User: The target is TnpV protein from Eubacteriales.

Target sequence: MQKLAPHYTDEKTGIAYTLVGDYYLPDFSLAVESEPQEEYVIGRYGRMRANYLKNHRRTLYSGLLMSGKLHEHLHEVEERAMRQVEDIVQHFAKTEGTDERLKAENQMRWVGLMNNYRHCAEEIVLKEVVFE

Starting nanobody, numbered sequentially along the chain: QVQLQESGGGLVQAGGSLRLSCAVSGSISRIEAVDWYRQAPGKQRELVASLQSDGTANYADSVKGRFTITRDNAKNTVYLQMNSLKPEDTAVYYCHADVSNAGNGPRLDDYWGQGTQVTVSS

Computed backbone of the complex, before any changes:
């Protein structure tokens, strides 16, 4: 079983994180003086993450909510999930030869294959990232 | 099932405005959010704006202050008002909806429109 890294630092914000159970949580470090954080758009995976936390991870949900970090967490999950779905879809397409030539020659088949790849990728990412 | 039909795209000069419409039909009472995505050639599809069923609207940083998402419940239509358009806004715009499924816990089923082209000339 592959281990997650015990620590990492977000290069964009400078915030260090420590793996606690299945989640990276920010370390108790000195607050970085900065501009107010921008609001984050939350899409499909962040919405499902929120639903999952409310129903199946209530202690984590309450902790994130009371610390004011829920929106940031949902955004992080949204971004990670979107990136992983796209990466997996591209991997399937490359492995099976579903390229621009196929799209030009048989658009209906190309669309069908790409939709199947996306469906499969989403099932993986929901299980491993969103509903963990 | 939910069906989504976009309209209102077209060609506009930089600095101009367009209003996109997404007509929503079918089992609309279970819709939790309606979103607008866009995809420029050779780029990944990106989330632009979201309107949750409780009326909460959120926007990507690249469009904040220029785009507004609204809903007309009488017409079952969601709008994206796009002002101060830039050539970088050129893309196919897609309407998207997340729909709750009773008994399926946190999982949402999603539906997509066919897309409408927006082209912003300099």
């Amino acid at each position: 079983m592959q281990k997650l890294a015990p620590h990492y630092t977000d290069e964009k914000t400078g915030i260090a994180y420590t793996l606690v159970g299945d989640y990276y949580l920010p370390d108790f470090s000195l607050a970085v003086e900065s501009e107010p954080q921008e609001e984050y758009v939350i899409g499909r995976y962040g919405r499902m993450r929120a639903n999952y936390l409310k129903n199946h991870r209530r202690t984590l949900y309450s902790g994130l909510l009371m610390s004011g970090k829920l929106h940031e967490h949902l955004h992080e999950v949204e971004e990670r999930a979107m990136r992983q779905v796209e990466d997996i879809v591209q991997h399937f397409a490359k492995t099976e030869g579903t390229d621009e030539r196929l799209k030009a020659e048989n658009q209906m088949r190309w669309v069908g294959l790409m939709n199947n790849y996306r469906h499969c990728a989403e099932e993986i990412v929901l299980k491993e990232v969103v509903f963990e | 099932q939910v069906q989504l039909q976009e309209s209102g795209g077209g060609l506009v000069q930089a600095g101009g405005s367009l209003r996109l419409s997404c007509a929503v039909s079918g089992s609309i009472s279970r819709i939790e959010a309606v979103d607008w995505y866009r995809q420029a050639p050779g780029k990944q599809r990106e989330l632009v704006a979201s309107l949750q069923s409780d009326g909460t609207a959120n926007y990507a940083d690249s469009v904040k202050g220029r785009f507004t998402i609204t809903r007309d419940n009488a017409k079952n239509t969601v709008y994206l008002q796009m002002n101060s358009l830039k050539p970088e806004d050129t893309a196919v715009y897609y309407c998207h909806a997340d729909v709750s499924n009773a008994g399926n816990g946190p999982r949402l089923d999603d539906y997509w429109g066919q897309g409408t082209q927006v082209t912003v000339s300099s």

All structures and effects on binding discussed here are computed predictions, not measurements.

In the binder's CDR3, R107 forms a salt bridge with target E123. What does R107→D do?

Expert: It is expected to reduce affinity sharply, and the binder has no reliable placement. The reversed charge probably turns attraction to target E123 into repulsion. The starting design remains the running best.

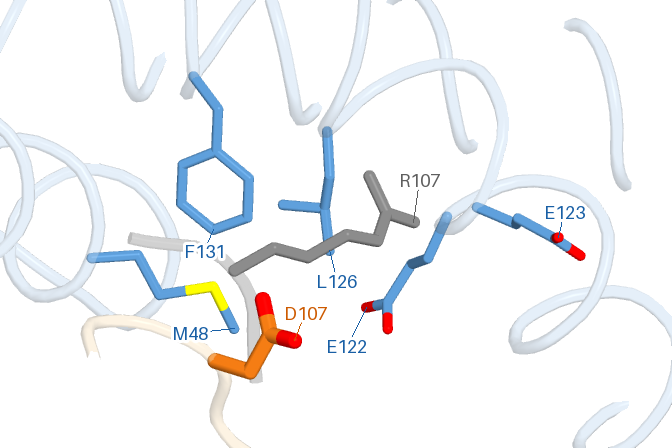
R107→D near target E122, E123 and F131, with the old side chain gray, the new one orange and target residues blue. Here and below, any dashes link polar atoms that lie close in one sampled model; the text goes by what most predictions agree on, which may be fewer bonds.

User: What about R107→G together with A33→S in CDR1, where the alanine rests against target R47?

Expert: A large loss of affinity is expected, with no dependable pose. Glycine gives up the salt bridge and may loosen the loop, but its effect cannot be separated from the serine's.

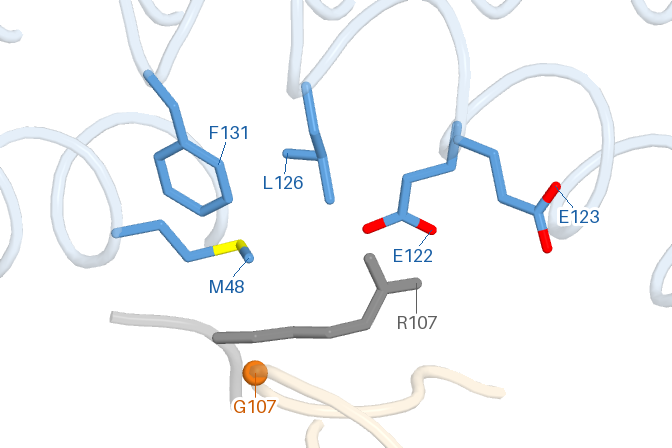
R107→G near target M48, E123 and F131.

User: Suppose R107→D comes with D110→E. Binder D110 packs and forms a salt bridge with target R44, close to the like-charged E122.

Expert: Expected affinity falls steeply. E110 keeps the aspartate's contacts and its acidic neighbor, while D107 lies against target F131. Binder Q44 and H96 lose their packing on target E86 and R44, respectively. The longer acid apparently cannot offset the charge reversal.

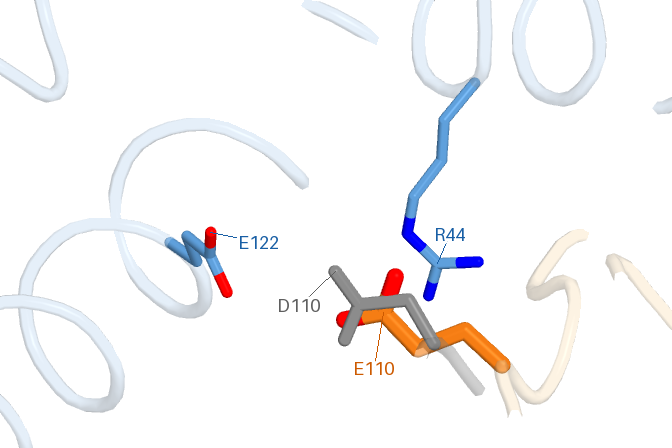
D110→E beside target R44 and E122.

User: Binder S50 in CDR2 hydrogen-bonds to target R47. Binder L108 packs on target M48, and its backbone bonds to target R44. How do S50→K and L108→Q fare?

Expert: The pair is expected to reduce affinity greatly, and the pose becomes uncertain. Lysine could repel target R47, and glutamine is a poorer partner for methionine, so either may be responsible.

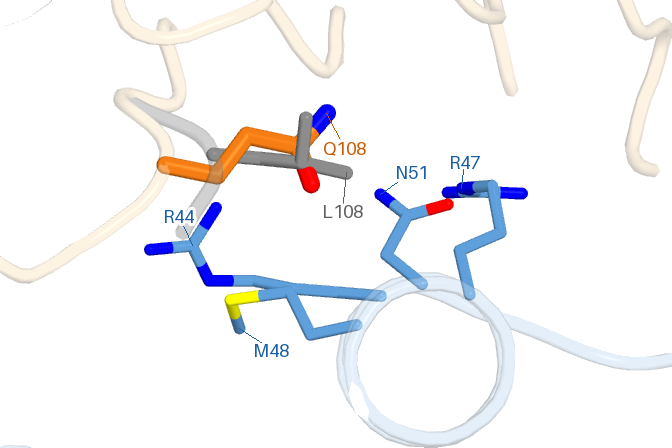
L108→Q near target R44, R47 and M48, overlaid on the earlier pose.

User: And L108→I with D98→F? Binder D98 packs on target R44 and forms salt bridges with both R44 and R47.

Expert: This variant is expected to have much lower affinity, and no clear binding mode emerges. Phenylalanine cannot balance the arginines' charge, which is a plausible cause, though the branched isoleucine might also fit badly.

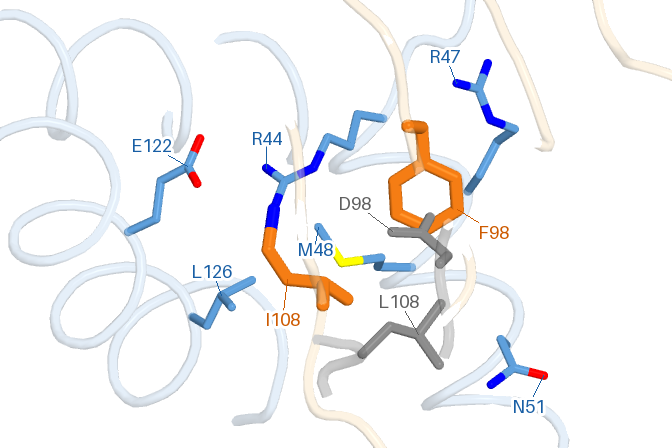
L108→I and D98→F near target R44, R47 and M48.

User: In CDR1, D35 also forms a salt bridge with target R47. What happens with D35→E?

Expert: Affinity is expected to drop sharply, with no trustworthy pose. The charge is unchanged, so length is the likely issue: an extra methylene may push the carboxylate out of position.

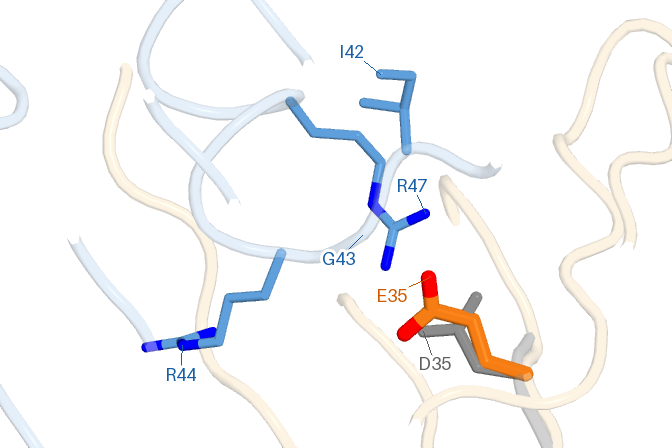
D35→E near target G43, R44 and R47, overlaid on the earlier pose.

User: Binder R30 has no consistent contact with the target. What if R30→S accompanies R107→Y, at the position that pairs with target E123?

Expert: That is expected to reduce affinity. S30 makes no lasting contact either, while Y107 packs on target L126 and F131. Binder L108 gains target R47, and binder P106 leaves target H56. In this setting the new packing seems not to repay the lost salt bridge, though the tyrosine is not tested alone.

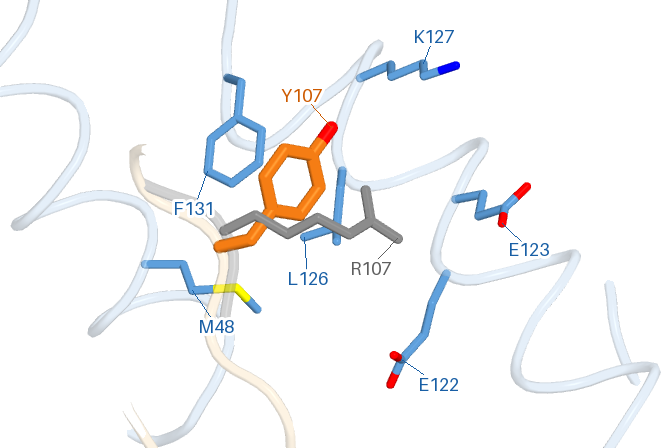
R107→Y near target E123, L126 and F131.

User: What does S50→Y do, in place of the serine that bonds to target R47?

Expert: A large reduction in affinity is expected, and the binder finds no convincing position. Tyrosine keeps a hydroxyl but carries it on a bulky ring. Together with the lysine variant, this suggests there is little room here.

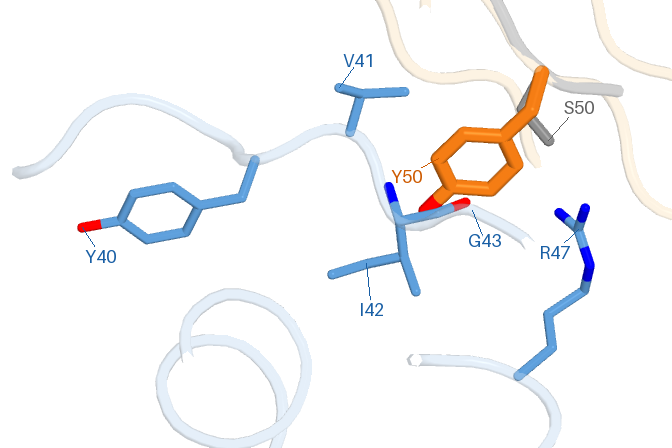
S50→Y near target V41, I42 and R47, overlaid on the earlier pose.

User: Binder D98 pairs with target R44 and R47, and binder D110 with R44. How about D98→Q with D110→Y?

Expert: Expected affinity is far lower, and the pose is unresolved. Removing both acids probably leaves target R44 without a counter-charge, but this does not show that each is needed.

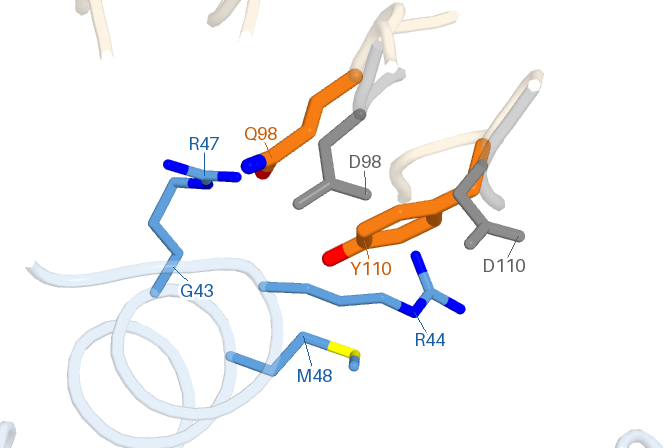
D110→Y and D98→Q near target R44 and R47, overlaid on the earlier pose.

User: Binder P106 packs on target N51, Y52, H56 and F131, with a backbone hydrogen bond to N51. What about P106→L combined with D35→E, at the salt bridge to target R47?

Expert: These are expected to reduce affinity severely, leaving no reliable pose. D35→E does that alone, so the variant says little about the leucine.

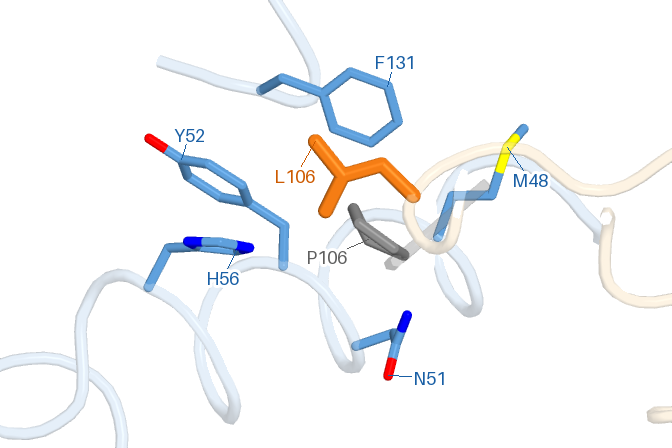
P106→L near target N51, Y52, H56 and F131.

User: In CDR2, Y59 only grazes target V41. What does Y59→I do?

Expert: Expected affinity is essentially unchanged. The pose shifts, but isoleucine grazes target V41 just as lightly, suggesting that this side chain contributes little. The starting design is still the running best.

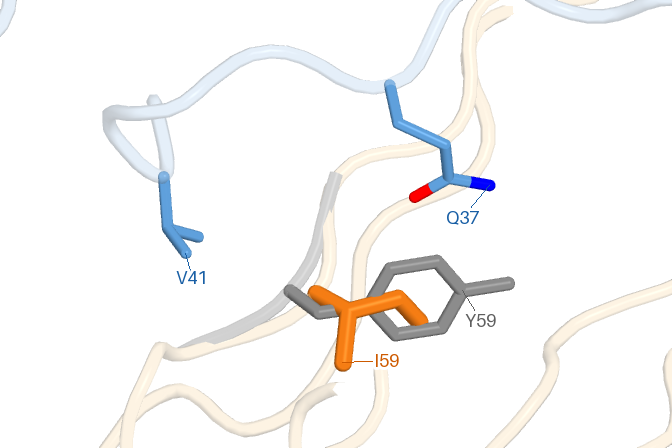
Y59→I near target Q37 and V41, with the old binder overlaid on the new pose.

User: Its neighbor N58 packs on target V41. And N58→R?

Expert: It is expected to enhance affinity, and this variant becomes the running best. R58 keeps target V41, adds packing on Y40 and H71, and forms a salt bridge with E39. Elsewhere, binder H96 and P106 lose their packing on target R44 and H56, respectively, and binder D110 moves away from target E122. A long, positive side chain probably suits this acidic target loop, reaching residues that asparagine cannot.

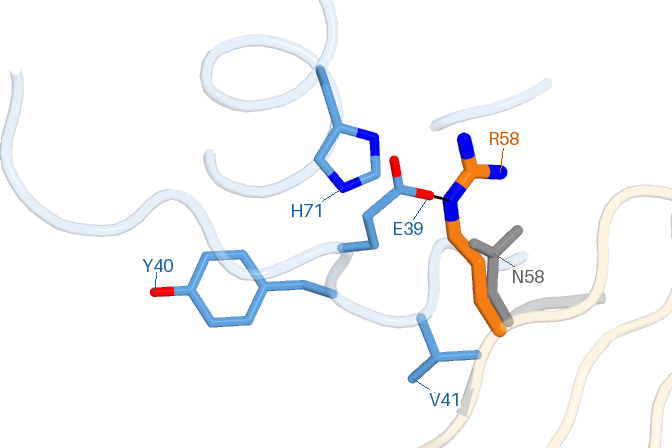
N58→R beside target E39, Y40, V41 and H71.

User: With R58 in place, binder Y59 brushes target E39 and V41, and binder H96 brushes target R44 and R47. What do Y59→R and H96→F do?

Expert: Together they are expected to reduce affinity, so neither is kept. R59 only skims target V41, and F96 packs on target R44. The pose shifts: binder Y37 gains target M82, binder L47 gains target I42 and E78, and binder P106 leaves target N51, Y52 and F131. These mixed changes offer no clear explanation.

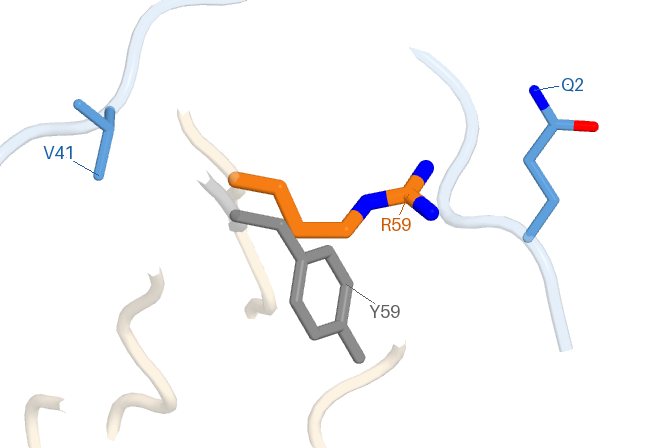
Y59→R near target Q2 and V41.

User: In the running best, R107 pairs with target E123 and packs on F131, while D110 packs and pairs with target R44. What about R107→V with D110→F?

Expert: A gain in affinity is expected, making this the new running best. V107 packs on target M48 and F131. F110 packs on target R44, R118, H119 and E122, and its backbone hydrogen-bonds to H119.

The pose shifts, so that binder Y37 bonds to target E78, and binder L47 and H96 pack on target I42 and R44, respectively. Binder R58 loses target H71, and binder P106 loses target N51 and Y52. Broader packing probably outweighs the lost salt bridges, with D98 still present to balance target R44, but neither mutation can take the credit alone.

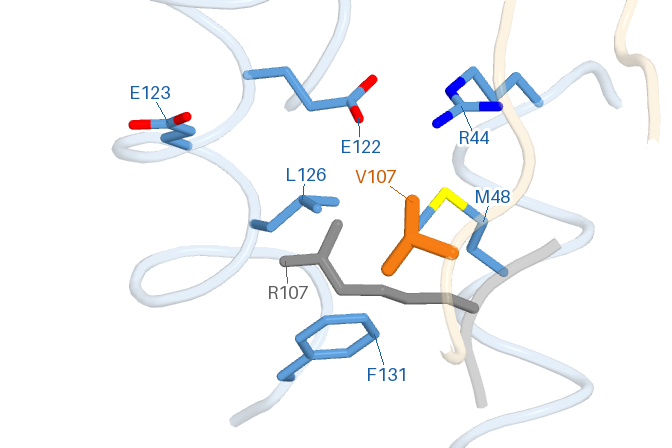
R107→V near target M48, E123 and F131.

User: Binder P106 now has no lasting contact, and binder Y111 lightly touches target N115. How do P106→A and Y111→W fare?

Expert: They are expected to enhance affinity, and both join the running best. W111 packs on target N115 and H119, while A106 skims target P26 through S29. Binder V107 trades target M48 for T18 and L25, and binder L108 forms a backbone-to-backbone hydrogen bond with target P26. The larger ring may cover the target helix better, and removing proline may let CDR3 settle against the strand, though their shares are unknown.

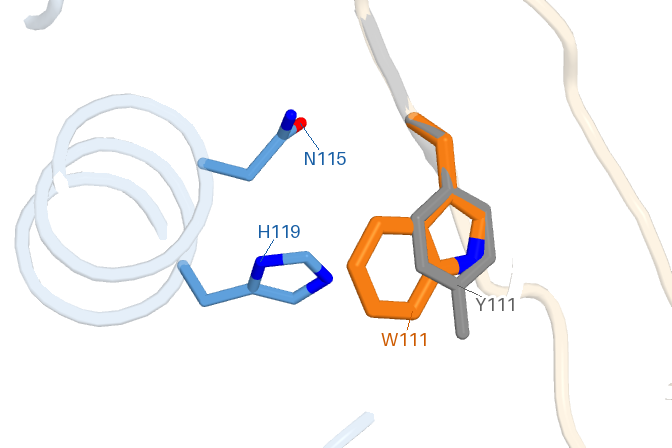
Y111→W beside target N115 and H119, with the old binder overlaid on the new pose.

User: Binder T56 just reaches target S34, and binder D98 still pairs with target R44 and R47. What happens with T56→I and D98→S?

Expert: Affinity is expected to decline, and the running best stands. I56 grazes target Q37, and S98 keeps only a hydrogen bond to target R44. Binder Q52 gains packing on target R47, but binder Y37 and L108 lose their bonds to target E78 and R44, respectively, and binder R58 stops packing on target E39. The missing charge is the likelier cause, consistent with the other D98 replacements, although each comes with a second mutation.

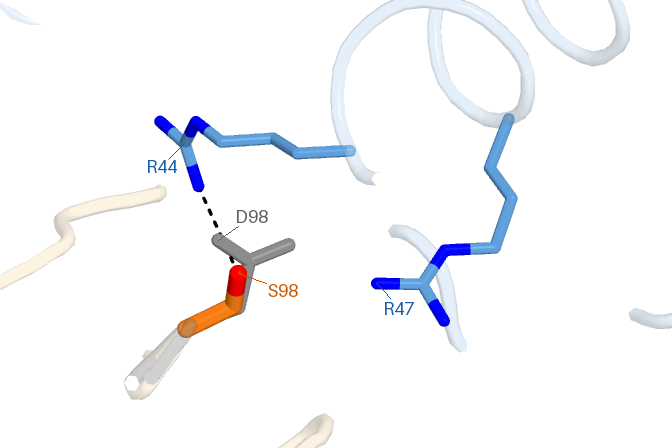
D98→S beside target R44 and R47.

User: What about F110→L? The ring packs on target R44, R118, H119 and E122, and the backbone bonds to H119.

Expert: The expected loss of affinity is large, so F110 stays. Leucine holds only target R44. Binder A33 gains target R47 and binder D35 gains target G43 and the R44 backbone, but binder D98 stops packing on target R44 and binder V107 leaves target T18 and L25. Hydrophobicity alone seems insufficient, and a broad, flat ring is probably needed to span these residues.

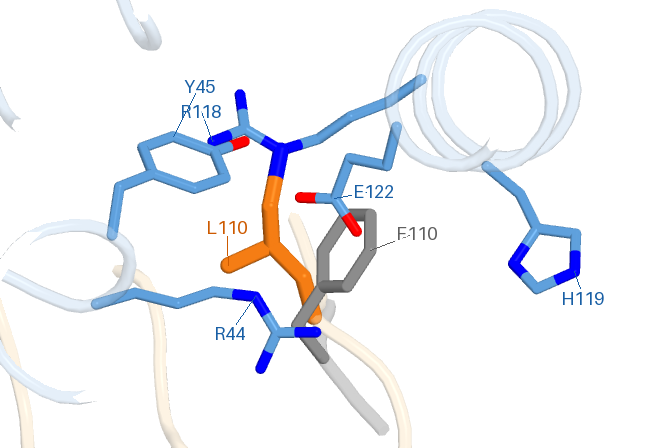
F110→L near target R44, R118, H119 and E122.

User: Binder R58 now packs on target E39, Y40 and V41 and hydrogen-bonds to the E38 backbone. What does R58→N do?

Expert: The reversion is expected to reduce affinity, so R58 is retained. Asparagine reaches only target V41. Binder V107 also loses target T18 and L25, and binder L108 loses its bond to target P26, suggesting that the arginine helps steady the whole pose.

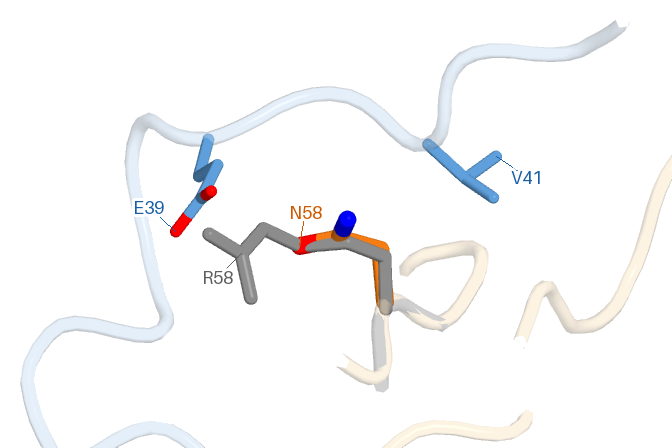
R58→N near target E39 and V41, with the old binder overlaid on the new pose.

User: Which design is best overall?

Expert: The one carrying N58→R, P106→A, R107→V, D110→F and Y111→W. Its interface is modelled with confidence, and it is expected to have much higher affinity than the start.

Its sequence: QVQLQESGGGLVQAGGSLRLSCAVSGSISRIEAVDWYRQAPGKQRELVASLQSDGTARYADSVKGRFTITRDNAKNTVYLQMNSLKPEDTAVYYCHADVSNAGNGAVLDFWWGQGTQVTVSS

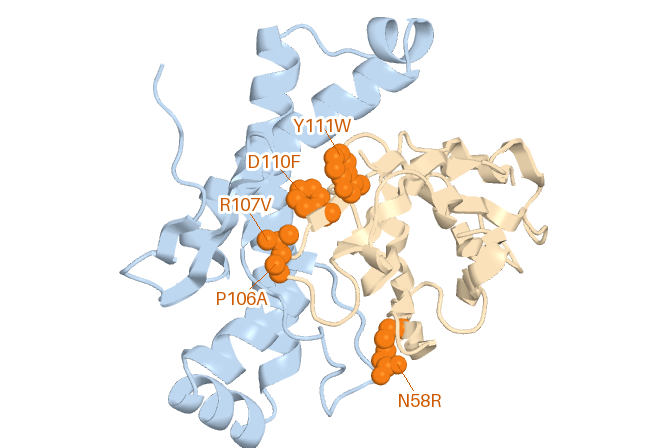
The final complex, with the target pale blue, the binder pale orange and the side chains that differ from the start as orange spheres.

User: So what does this target want from a binder?

Expert: The predictions favor short acids at binder positions 35 and 98 and a small hydrogen-bonding residue at 50, gathered around target R44 and R47. They favor arginine at 58, lying along target E38 to V41, and phenylalanine at 110, spanning target R44, R118, H119 and E122.

The best design also has tryptophan at 111 against target N115 and H119, alanine at 106 and valine at 107 by the target strands, each introduced as part of a pair. Binder L108 packs on target F28, R44 and M48. Framework residues Y37, R45, L47 and W112 add contacts, though their importance is untested.

The predictions disfavor a longer acid at 35, bulk at 50, a neutral residue at 98, an acid at 107, and shrinking either R58 to asparagine or F110 to leucine.